Mutating a nanobody against a DHH family phosphoesterase

The target was a DHH family phosphoesterase from Lactobacillales.

Target sequence: MTIYSTIIEKIREYDTIIIHRHQRPDPDAVGSQVGLQKLLQKNFPEKTIKVTGFNEPNLAWMAEMDQVSDQDYQGALVIVTDTANTARVDDDRYTQGDFLIKID

Starting nanobody, numbered sequentially rather than by an antibody scheme: QVQLVESGGGLVQAGGSLRLSCAASGRDASRLTVGWFRQAPGKEREIVGAIYWGGDITYYADSVRGRVTISRDYAQNTVYLQMNSLKPEDTAVYYCAAAERLVIVGDPPEELFNYWGQGTQVTVSS

Predicted starting complex, target first:
């Protein structure tokens, strides 16, 4: 099984997916995070796909993060995009899901 | 909850080969990422490579690319590091480490690995 098929298999396994990005994002980081959310929502309309992180006021025109409760992490897949390590991940709840995929 | 035991280290001549083993025990072994790390005297510990137990190889470091192979044996719950064409620079303590319920695409940070073996010494003589 390849790493890419493993990622797709994990996406299919979970009804809830929560997407994180690094702290102090630039527009590309927010765009990639929200872009992945929209892609997954389109391909899996039955799933709950949420994005989390601090809402930078100067980026609010392009997207606002979802309201993500602690309960949302129960049984969820967490995907972390666009980071080199977890010390810089926005919203430290990224470790509280059922499975974690980290993509740098 | 996860226990790791390395074996197979020792003294070997340059140009030779060695296979290290990492026996894993505990629940959810099928959801582990296992990494091989090494630390040479006076140097920082560095990753050698990693495998996701439920999938395939996720990483090899450039310093060892083409000379090492990571594999696994499901029946024995063991991950192997086969090292070929060994050089004196490969002399180090080799560690296996594991992270639960995690897949990393790219160079995995050491900090994500929560379980560590005791290490096994590999010495490559010229």

All structures and effects described here came from computational predictions of the complex, not from measurements.

Round 1. The mutation L112I changed a leucine in the binder's CDR3 loop that only grazed target Lys102. Predicted binding was far weaker than for the starting parent sequence, which was kept. The variant could not be placed reliably on the target, a result that so faint a contact did not explain.

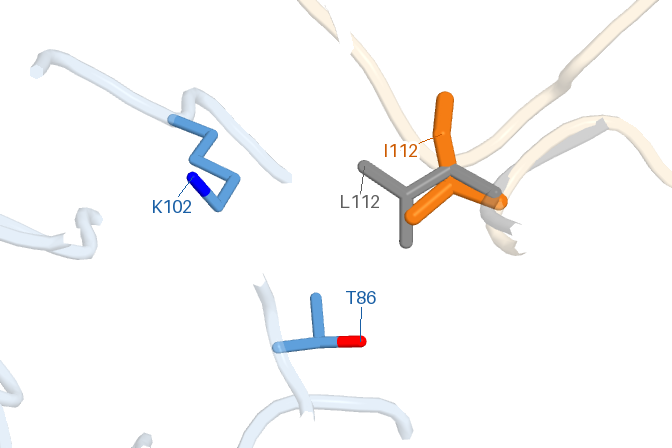
L112I overlaid on the parent's pose near target Thr86 and Lys102, with the old side chain gray, the new one orange and target residues blue. These views use one predicted model apiece and draw its polar contacts as dashes; a bond that most other predictions lack is treated as absent in the text.

Round 2. V105A shortened a CDR3 valine that rested against target Ile3 and Ile103 and shared a backbone hydrogen bond with Lys102. The variant scored far below the parent sequence. No dependable binding arrangement emerged, suggesting that the parent's pose needed hydrophobic bulk against those isoleucines.

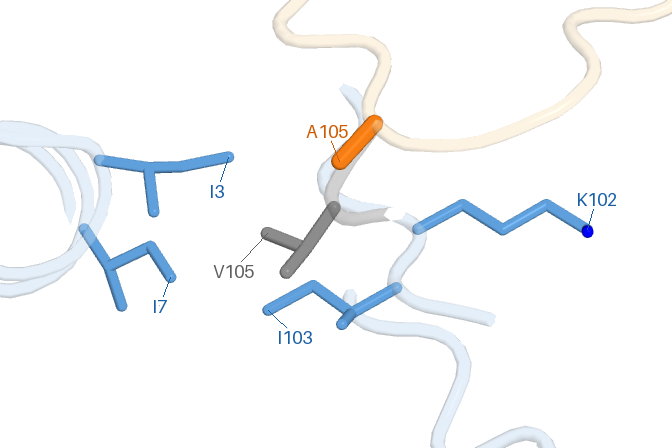
V105A beside target Ile3, Ile7, Lys102 and Ile103.

Round 3. D28T changed a CDR1 aspartate with no lasting target contact, while L102I changed a CDR3 leucine lying against target Leu100. Predicted binding was stronger, and both mutations entered the parent sequence. Binder Thr28 stayed off the interface and Ile102 still touched target Leu100, so the contacts did not explain the gain.

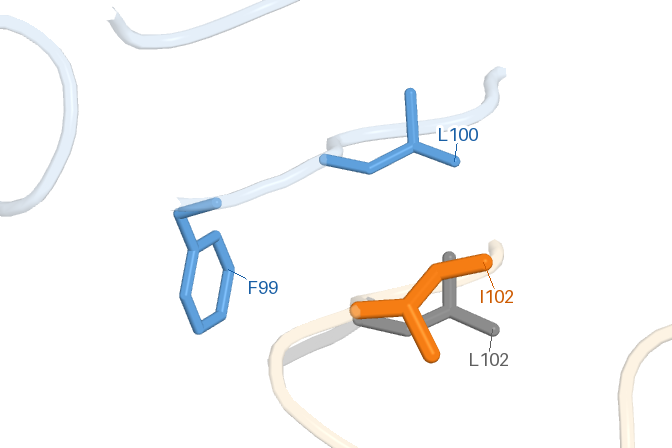
L102I beside target Phe99 and Leu100.

Round 4. R101E reversed the charge of a CDR3 arginine that touched target Phe99 and hydrogen-bonded to the backbones of Asp98 and Leu100. This design fell far below the parent sequence. Its placement became uncertain, plausibly because target Asp98 repelled the glutamate.

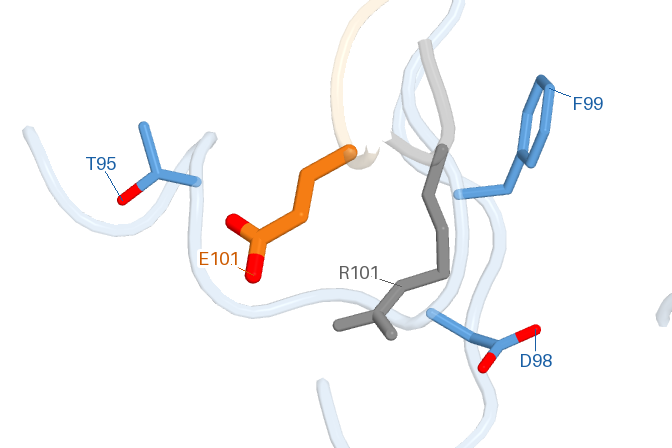
R101E overlaid on the parent's pose near target Thr95, Asp98 and Phe99.

Round 5. I57S in CDR2 and E100R in CDR3 replaced residues that had no consistent target contact. Predicted binding was much weaker, and neither was kept. Binder Ser57 met target Ile3, while Arg100 found no partner. Binder Tyr52 moved from target Thr6 and Phe99 to Ile3, leaving Phe99 to binder Trp53. This rearranged CDR2 may have fitted less well.

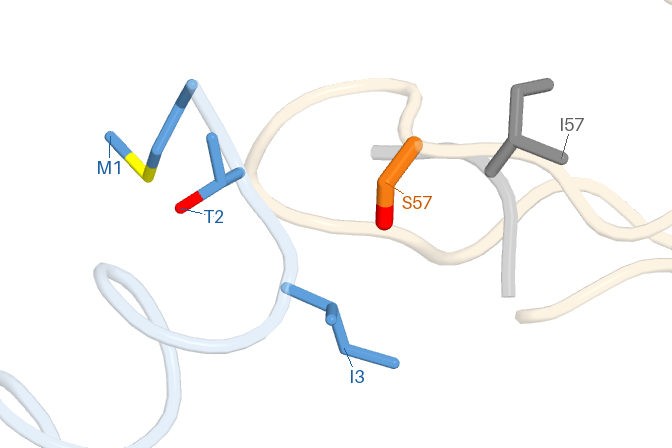
I57S beside target Met1, Thr2 and Ile3.

Round 6. R31D, E100R and R101F came together. In CDR1, Arg31 touched target Tyr14 and Phe99 and formed a salt bridge with Asp98, but sat near the similarly charged Lys10. Binder Glu100 lacked a partner, and Arg101 contacted target Asp98, Phe99 and Leu100. The combination scored above the parent sequence and replaced it. The pose shifted: binder Arg100 took over the old Arg101 contacts, adding a salt bridge to target Asp98 and a hydrogen bond to Tyr14. Binder Asp31 paired with target Lys10, Phe101 lay against target Leu100, and binder Ile102 inherited Val103's backbone bond to that leucine. CDR3 had apparently slid one residue along the target strand with better-matched charges, though no single mutation could be credited.

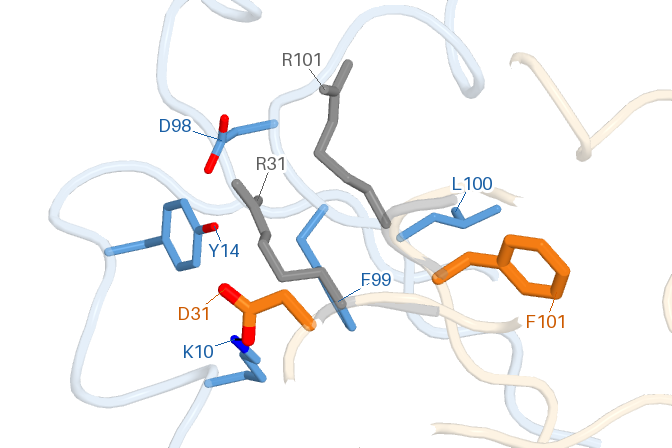
R101F and R31D with target Lys10, Tyr14, Asp98, Phe99 and Leu100.

Round 7. F101W enlarged the CDR3 ring on target Leu100, and I104V trimmed a CDR3 residue nestled among target Ile3, Ile7, Ile101 and Ile103. Predicted binding was far weaker than the parent's. No reliable pose was found; an oversized ring, an underfilled hydrophobic patch or both could have been responsible.

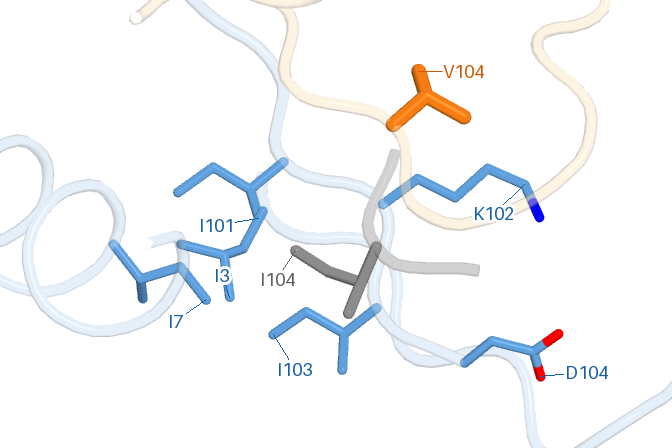
I104V overlaid on the parent's pose among target Ile3, Ile7, Ile101 and Ile103.

Round 8. D31F removed the aspartate paired with target Lys10, and L112I altered a leucine that now lay against target Leu100. The pair scored far below the parent sequence. The complex could not be modelled with confidence, perhaps owing to the lost salt bridge, although the mutations' effects were not separated.

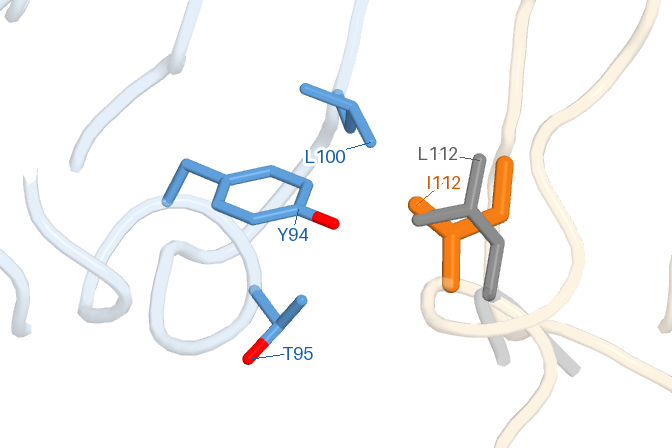
L112I near target Tyr94, Thr95 and Leu100.

Round 9. L112V shortened the same leucine on target Leu100. Predicted binding weakened, so leucine stayed. Binder Val112 touched target Thr95 and Leu100, Trp53 reached target Thr6 and Lys10, and Glu111 hydrogen-bonded to target Tyr94. These gains may not have offset binder Tyr52 leaving target Thr6 and Phe99.

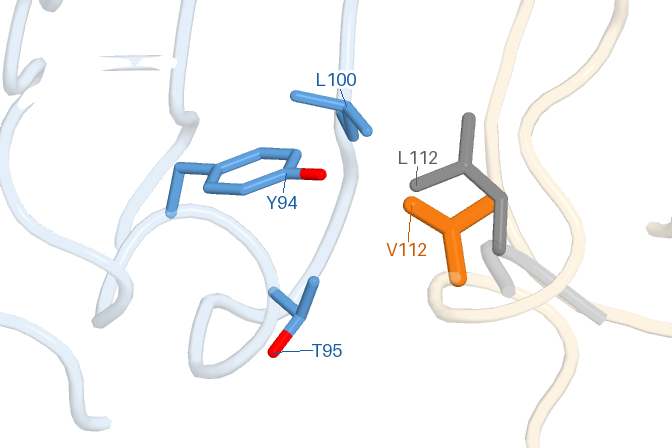
L112V near target Tyr94, Thr95 and Leu100.

Round 10. Y52K and D56S in CDR2 accompanied I102M. Binder Tyr52 had covered target Thr6 and Phe99, Asp56 had brushed target Met1, and Ile102 had sat against target Phe99 and Ile101. The result scored far below the parent sequence. Binder Met102 kept its backbone bonds and touched target Thr6, Ile7 and Phe99, but binder Lys52, Ser56 and Ile57 were left without their contacts. Disengagement of CDR2 probably contributed.

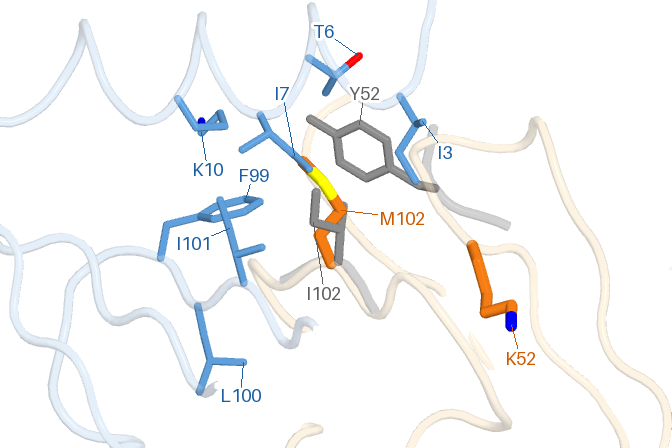
I102M and Y52K with target Ile3, Thr6, Ile7, Phe99 and Ile101.

Round 11. V103Y put a large aromatic residue in place of the CDR3 valine resting on target Lys102. Predicted binding was much weaker than the parent's. The tyrosine kept that contact, but binder Ile102 lost target Ile101 and binder Ile104 lost target Ile7. The extra bulk seemed to unseat its neighbours.

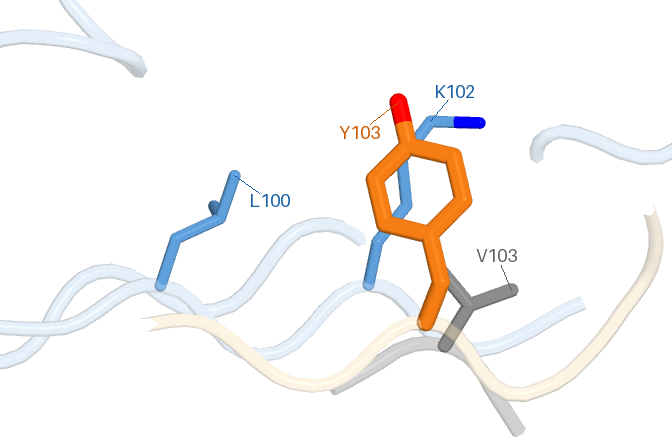
V103Y beside target Leu100 and Lys102.

Round 12. R100K replaced the arginine bonded to target Tyr14 and Asp98, and I102T replaced the isoleucine against target Phe99 and Ile101. Together they scored far below the parent sequence. Binder Lys100 still touched target Phe99 but lost Tyr14 and Asp98. Binder Thr102 reached target Thr6 but lost its backbone bond to target Lys102. Either loss could have mattered, and lysine's charge appeared not to substitute for arginine's broad hydrogen-bonding group.

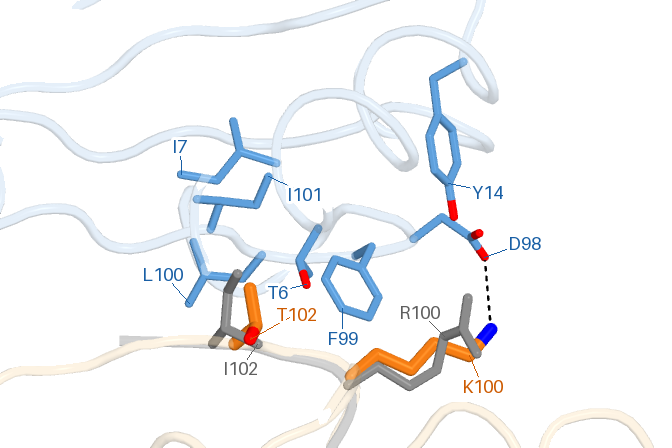
I102T and R100K with target Thr6, Tyr14, Asp98, Phe99 and Ile101.

Round 13. V105G removed a side chain that, since the pose shift, had leaned on target Asp104. Predicted binding grew stronger, and the glycine joined the parent sequence. It scarcely touched that aspartate, but binder Ile104 gained a backbone hydrogen bond to it. Unlike in round 2, binder Ile104 now covered the hydrophobic patch, so the valine was probably dispensable, and glycine's flexibility may have let the strand pairing extend.

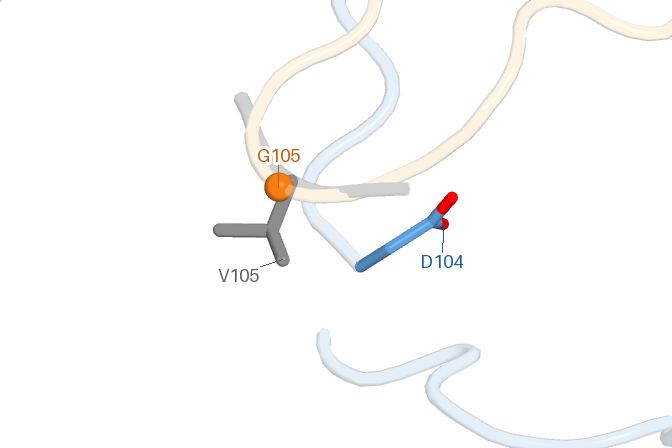
V105G beside target Asp104.

Round 14. G55V changed a CDR2 glycine without a regular partner, and D107A changed a CDR3 aspartate that skimmed target Asp104. The variant scored about level with the parent sequence and was not adopted. Binder Val55 met target Met1 and Ala107 grazed target Asn85, peripheral contacts that apparently added little.

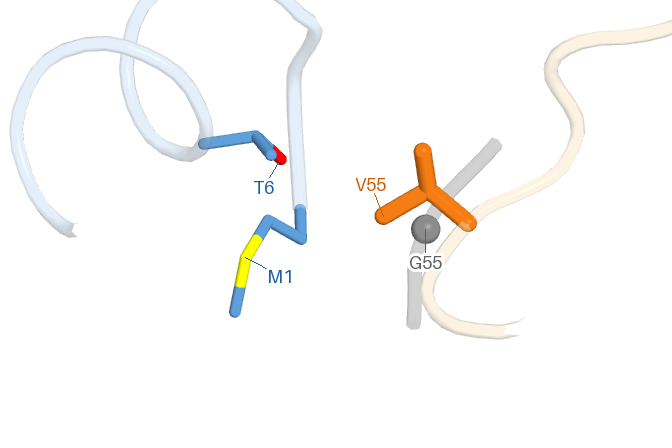
G55V near target Met1 and Thr6.

Round 15. F101K replaced the ring on target Leu100, while I102L reshaped the side chain on target Phe99. Predicted binding was far weaker than the parent's. Both positions kept their partners, so the contacts gave no explanation. A charge beside the target leucine or a poorer fit from the altered branching could have contributed.

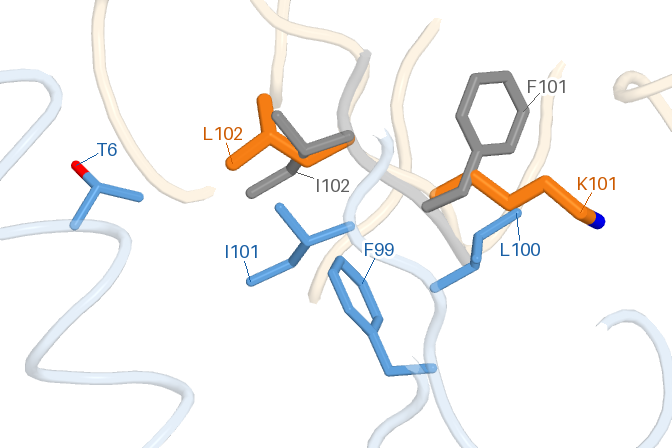
I102L and F101K with target Thr6, Phe99, Leu100 and Ile101.

Round 16. G55V and D107A returned alongside L112I. Binder Gly55 had no regular partner, Asp107 skimmed target Asp104, and Leu112 touched target Leu100. Predicted binding was essentially unchanged, and the parent sequence stood. Binder Val55 met target Met1, Ala107 grazed target Asp104, and Ile112 touched target Tyr94 and Leu100. Binder Pro109 and Glu111 gained target Lys102 and Tyr94 respectively, while Tyr52 lost target Thr6. Set beside rounds 1 and 14, this suggested that the cost of L112I depended on the surrounding sequence.

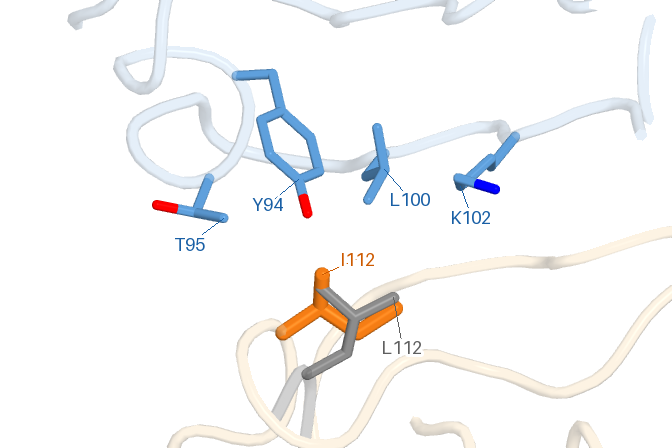
L112I with target Tyr94, Thr95, Leu100 and Lys102.

The best design came from round 13 and carried D28T, R31D, E100R, R101F, L102I and V105G. Its interface was modelled confidently, and its predicted binding was far stronger than the starting nanobody's.

Final sequence: QVQLVESGGGLVQAGGSLRLSCAASGRTASDLTVGWFRQAPGKEREIVGAIYWGGDITYYADSVRGRVTISRDYAQNTVYLQMNSLKPEDTAVYYCAAARFIVIGGDPPEELFNYWGQGTQVTVSS

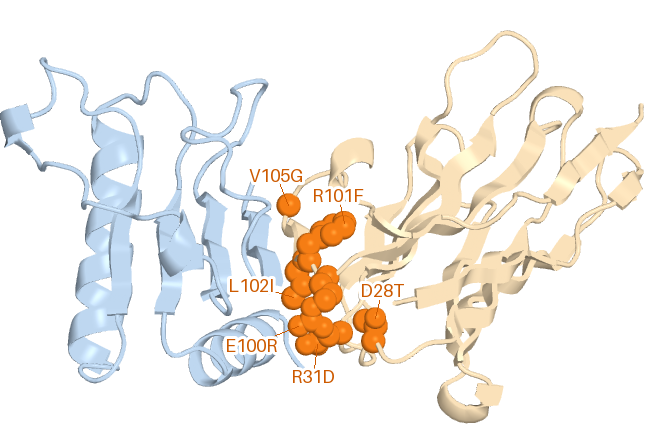
The final complex, with the target pale blue, the binder pale orange and side chains that differ from the start as orange spheres.

The predictions favored a CDR3 that paired its backbone with target Leu100, Lys102 and Asp104. Along that stretch, they preferred binder Arg100 at target Asp98, Phe101 on target Leu100, Ile102 on target Phe99, a compact Val103 on target Lys102, and Ile104 against target Ile3 and Ile7, followed by a flexible Gly105. Around this core, they favored an acidic binder residue 31 facing target Lys10, aromatic Tyr52 over target Thr6 and Phe99, and hydrophobic Ile57 and Leu112 on target Ile3 and Leu100 respectively.

They disfavored an acid near target Asp98, tyrosine at binder position 103, valine at 112, and shrinking whichever side chain covered the target's isoleucine patch. Designs with polar or charged replacements for binder Tyr52, Ile57, Phe101 or Ile102 also fared poorly, although those mutations were only tried in combination with others.